# Fitting a minibinder to a Bacillaceae acetyltransferase

The surface we're looking at belonged to an acetyltransferase from Bacillaceae. The binder covered a stretch of aromatic and aliphatic side chains, with a glutamate-rich helix beside it and asparagine-bearing loops around the edge.

Here is the target: MNYTIQKMTEEAAREILSWTYPVPYDLYNGEVTEESLQEFAENLYYAIEQEGNLVGFYCTGFVAQVPIGYLFQAYPEGYLDIGLGMRPDLTGQGRGMGFMQFIIDSIETNQPLRLTVAAFNKRANALYEKFGFRKVSAFKNANDVEFFVMTREEGNKPCSG

And here is the starting design, an 88-residue minibinder: MEEIIVAVIKESEDGKKLEVTVFIFEGNKLERKKLTVKNIEELEKYVDLDKALLITQEELKEILEKNDMGSIRIILAKLIREQLKKKQ

All structures and outcomes came from computer prediction, with nothing measured at the bench. Each candidate carried one mutation and was compared with the parent sequence, the best design up to that point.

## Leu64 to Lys

We began in the binder's second helix, changing Leu64, which rested against target Pro67, Ile68 and Leu71, to Lys. The result was a large predicted loss. The model could not place this candidate with confidence, probably because a charged group suited that hydrophobic patch poorly.

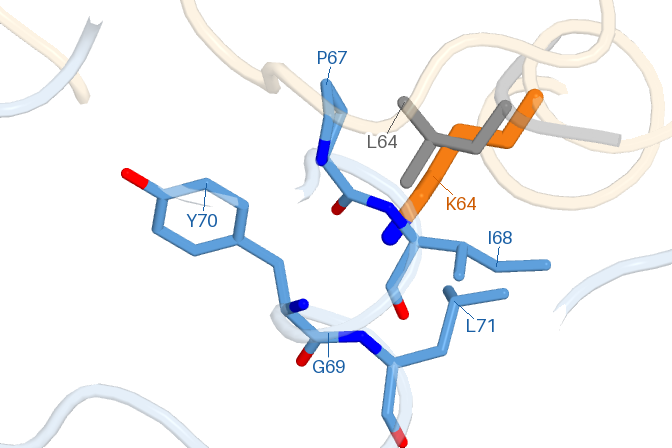
Leu64 to Lys, laid onto the parent's pose near target Pro67, Ile68 and Leu71, with the old side chain gray, the new one orange and target residues blue. Dashes in these pictures mark polar contacts in a single prediction; the text counts only contacts that most of the models share.

## Arg32 to Met

On the binder's third strand, Arg32 leaned on target Tyr70 and hydrogen-bonded to the backbone of Tyr75. With Met in its place, predicted affinity hardly moved. Methionine only grazed target Glu77, suggesting that arginine's contacts had contributed little overall.

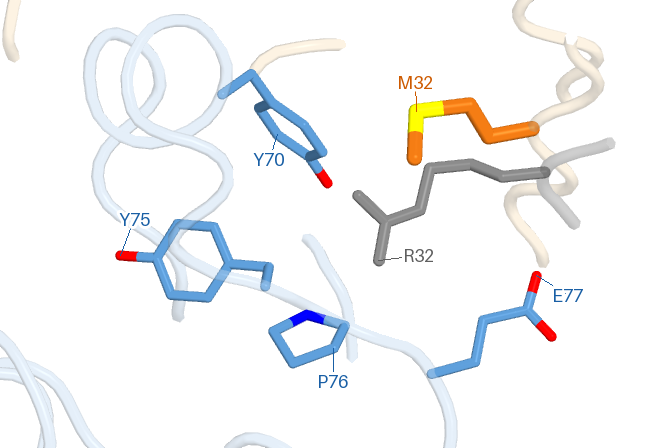
Arg32 to Met, beside target Tyr70, Tyr75 and Glu77.

## Ser71 to Trp

Binder Ser71, a loop residue that touched and hydrogen-bonded to target Glu39, became Trp. This was computed to be about neutral. The ring spread across target Leu17, Glu35, Ser36, Glu39 and Phe40, but binder Arg32 and Leu60 lost their packing on target Tyr70 and Leu71. The changes may have cancelled, and the starting design remained the parent sequence.

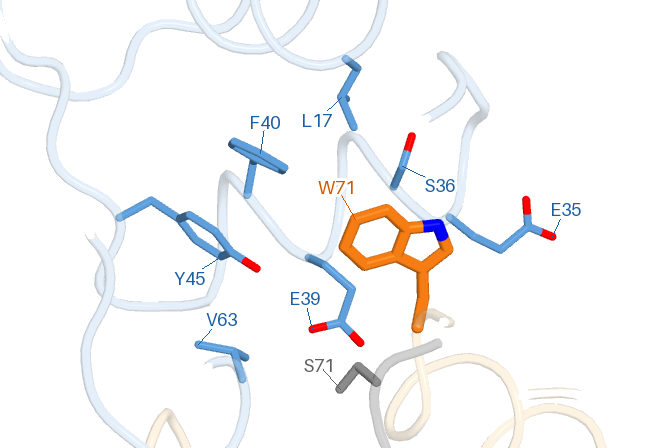
Ser71 to Trp, among target Leu17, Glu35, Ser36, Glu39 and Phe40.

## Ile72 to Leu

In the binder's third helix, Ile72 sat against target Pro67 and Tyr70. Changing it to Leu was predicted to strengthen binding greatly, and this candidate became the parent sequence.

Leucine kept the same partners. Next door, binder Ser71 shifted its packing from target Glu39 to Phe62 and Val63, while the backbone of binder Met1 gained a hydrogen bond to target Glu42. Leucine branches farther from the backbone than isoleucine, which may have let the helix settle better.

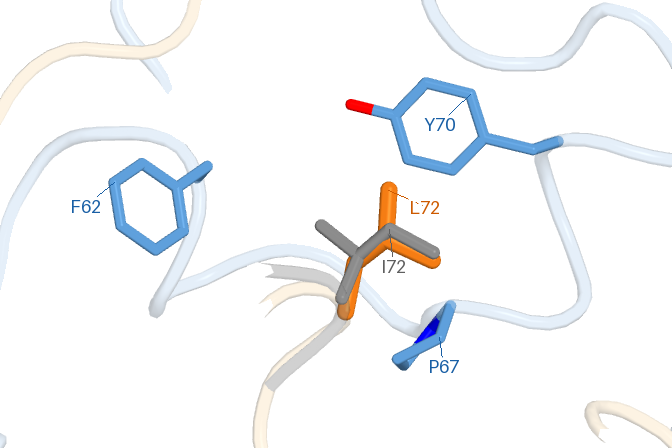
Ile72 to Leu, with target Phe62, Pro67 and Tyr70.

## Ile74 to Arg

Farther along that helix, Ile74 lay against target Glu35 and Glu39, and was replaced by Arg. Predicted affinity fell. Arginine touched Glu35 but formed no salt bridge, while binder Arg73 lost its bridge to target Glu39 and Met1 lost its hydrogen bond. Apparently, nearby acids were not enough to make a positive charge useful.

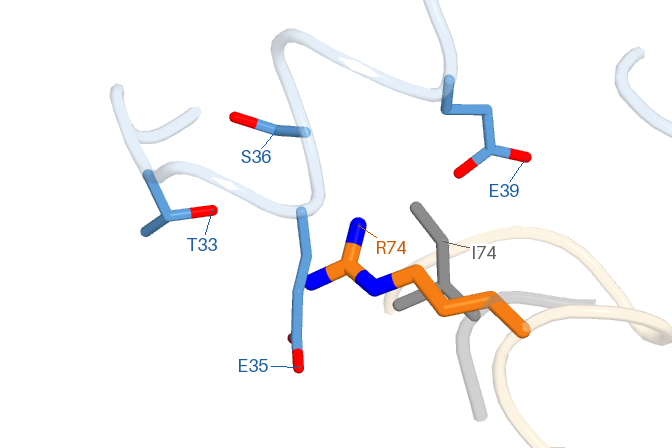
Ile74 to Arg, near target Glu35, Ser36 and Glu39.

## Leu60 to Ala

Back in the second helix, binder Leu60, which contacted target Leu71, was changed to Ala. The mutation was computed to be strongly unfavorable. Alanine made no lasting contact, and binder Ser71 slipped off target Phe62 and Val63. A methyl group was probably too short to support this side of the interface.

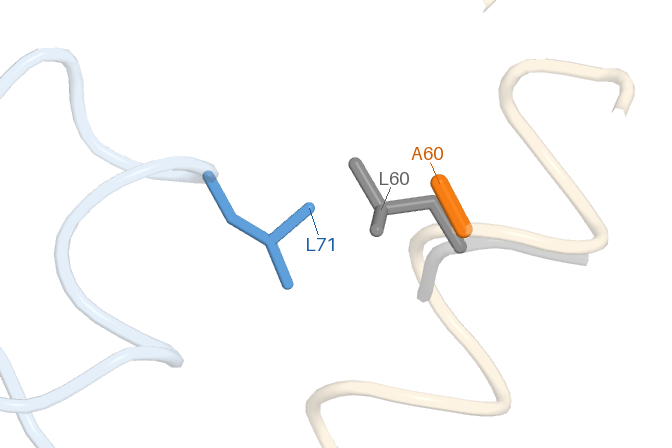
Leu60 to Ala, opposite target Leu71.

## Leu72 to Tyr

The next candidate changed binder Leu72, seated on target Pro67 and Tyr70, to Tyr. It was predicted to bind far more weakly. Tyrosine kept Pro67, reached target Phe62 and hydrogen-bonded to Gln65, but gave up Tyr70. Binder Arg32 and Leu60 also lost packing partners, so the larger ring seems to have disturbed the surrounding fit.

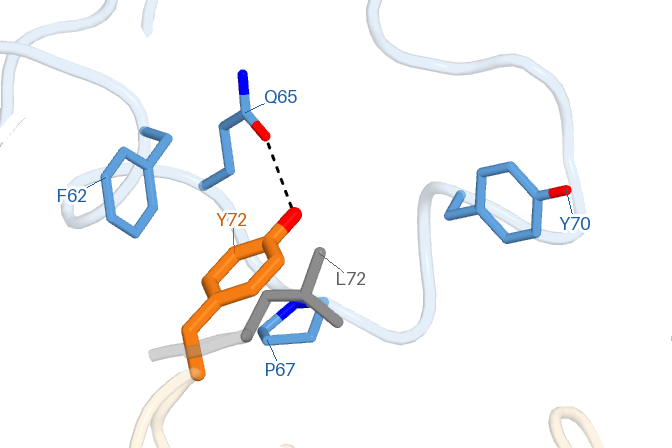
Leu72 to Tyr, among target Phe62, Gln65, Pro67 and Tyr70.

## Arg73 to Tyr

Binder Arg73, in the third helix, touched target Glu39 and Phe62 and formed a salt bridge with Glu39. Putting Tyr there brought a large predicted loss. Tyrosine kept that packing and added hydrogen bonds to target Gln38 and Glu42, but could not pair charges. The missing charge likely mattered beside this acidic helix, although binder Met1, Arg32 and Leu60 lost contacts too.

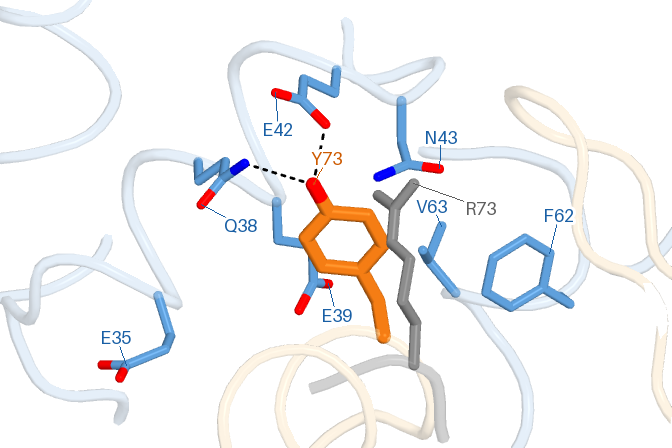
Arg73 to Tyr, facing target Gln38, Glu39, Glu42 and Phe62.

## Arg32 to Gln

In this parent sequence, binder Arg32 still contacted target Tyr70 and the Tyr75 backbone, and also had a salt bridge with Glu77. Swapping it for Gln left predicted binding essentially unchanged, so the mutation was not kept. Glutamine preserved the Tyr70 and Tyr75 contacts and replaced the bridge with a backbone hydrogen bond. As with methionine, the charge appeared dispensable.

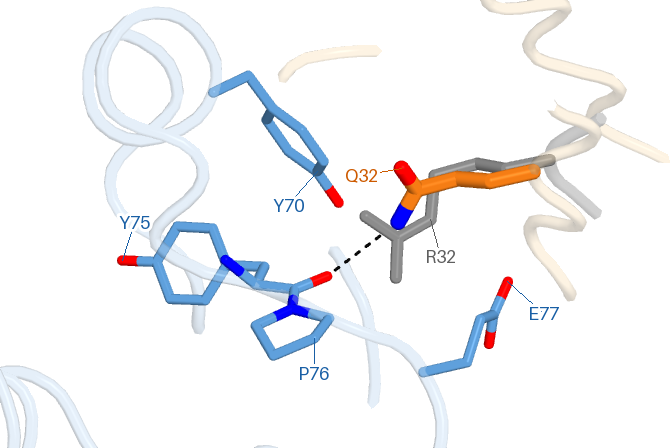
Arg32 to Gln, beside target Tyr70, Tyr75 and Glu77.

## Leu72 to Val

Now we returned to binder Leu72, against target Pro67 and Tyr70, and substituted Val. Predicted affinity fell sharply, and no reliable binding arrangement emerged. Valine branches close to the backbone like isoleucine and is shorter still, so it may have filled the site poorly.

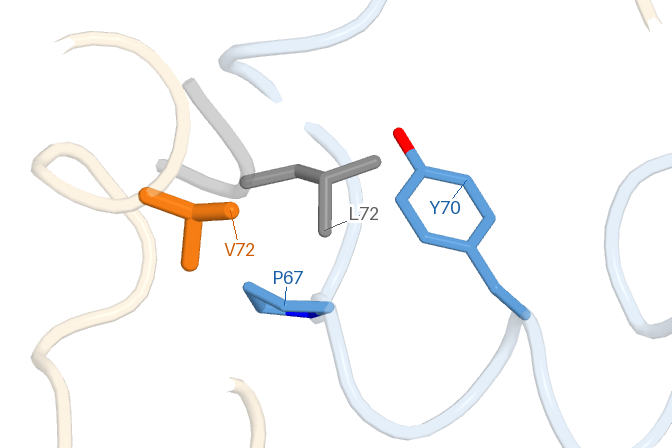
Leu72 to Val, with target Pro67 and Tyr70.

## Leu72 to Lys

Another candidate put Lys in place of binder Leu72, at that same contact with target Pro67 and Tyr70. This was predicted to weaken binding severely. Where the binder sat was left uncertain, but the cost of bringing a charge against those rings is a plausible explanation.

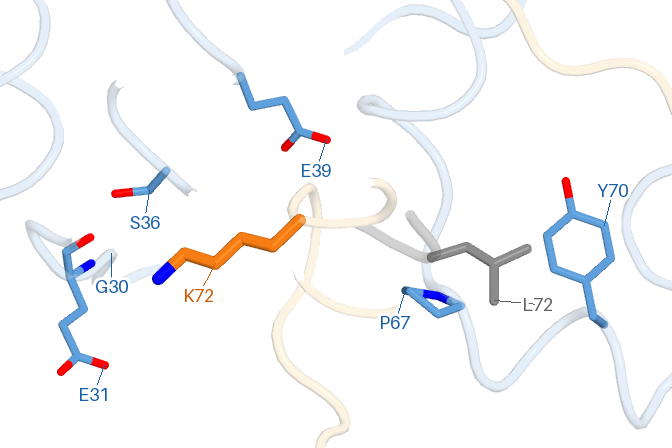
Leu72 to Lys, laid onto the parent's pose near target Glu31, Glu39, Pro67 and Tyr70.

## Asn28 to Trp

Out in a binder loop, Asn28 touched target Leu44 and was mutated to Trp. That was computed to be unfavorable. Tryptophan also touched Leu44 and found no new partner, so the contacts did not explain the decline.

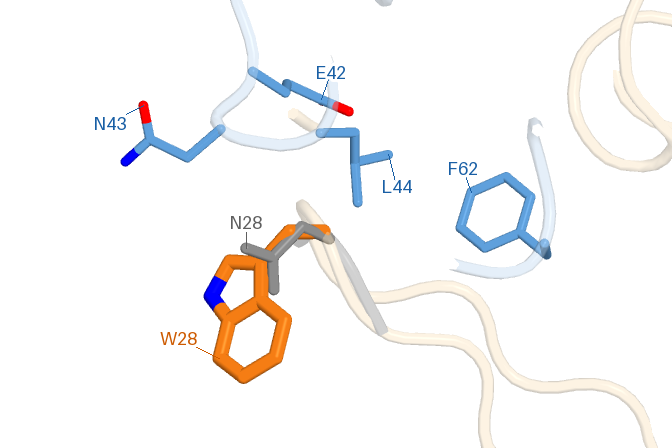
Asn28 to Trp, near target Glu42, Asn43 and Leu44.

## Phe23 to Tyr

On the binder's second strand, Phe23, which met target Tyr70, became Tyr. This candidate was predicted to bind more weakly. The ring still met Tyr70, and binder Met69 picked up target Gly30. The contacts offered no clear cause, though the added hydroxyl may have fitted poorly.

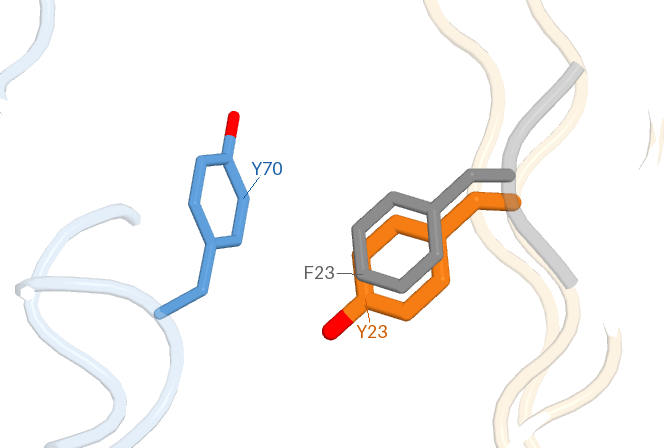
Phe23 to Tyr, against target Tyr70.

## Phe23 to Trp

Binder Phe23, the neighbor of target Tyr70, was also changed to Trp. Here the predicted loss was large. Tryptophan kept the contact, but the binder shifted. Despite new contacts elsewhere, binder Arg32 lost its bonds to target Tyr75 and Glu77, and Met1 its bond to Glu42. Together with the tyrosine result, this suggested little room beyond a phenyl ring.

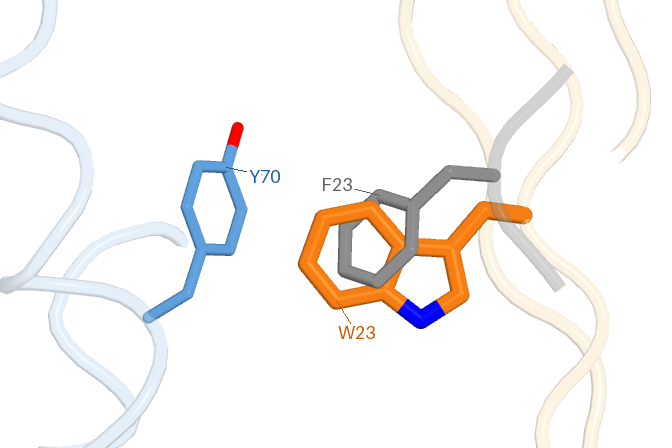
Phe23 to Trp, against target Tyr70.

## Asp68 to Gln

In the loop before the binder's third helix, Asp68 hydrogen-bonded to target Asn143. Replacing it with Gln gave a predicted gain, and the mutation was carried forward. Glutamine hydrogen-bonded to target Asn141 and lay against it, while binder Asn28 gained contact with target Glu42. The longer, neutral side chain probably suited this polar edge better.

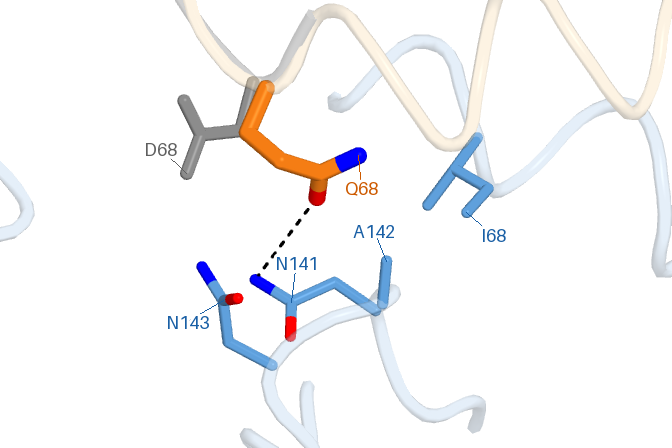
Asp68 to Gln, near target Ile68, Asn141, Ala142 and Asn143.

## What this target wants

The best design combined Ile72 to Leu with Asp68 to Gln. It was predicted to bind far more tightly than the starting design, with a confidently modelled interface.

Here is its sequence: MEEIIVAVIKESEDGKKLEVTVFIFEGNKLERKKLTVKNIEELEKYVDLDKALLITQEELKEILEKNQMGSLRIILAKLIREQLKKKQ

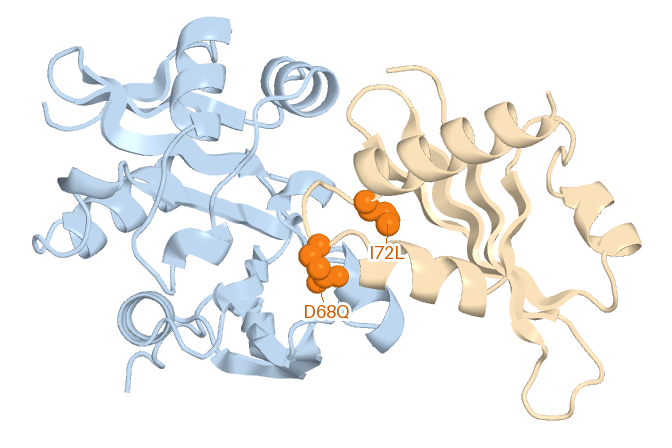
The final complex, with the target pale blue, the binder pale orange and the side chains that differ from the start as orange spheres.

So what should you take away? The predictions favored closely fitted hydrophobic side chains over target Pro67, Ile68, Tyr70 and Leu71: leucines at binder positions 60, 64 and 72, and phenylalanine at 23. At 72, even close relatives of leucine fared much worse. Binder Phe25 and Leu30 covered target Phe62, but were never varied.

Along the target's acidic helix, the predictions favored arginine at binder position 73 and isoleucine at 74. At the edges, they preferred glutamine at 68 and asparagine at 28, while binder positions 32 and 71 tolerated the substitutions tried.

They argued against putting charge into the hydrophobic patch, shortening its leucines, or placing larger rings at 23 and 72. Extra contacts alone were a poor guide, since they often came at the expense of contacts elsewhere.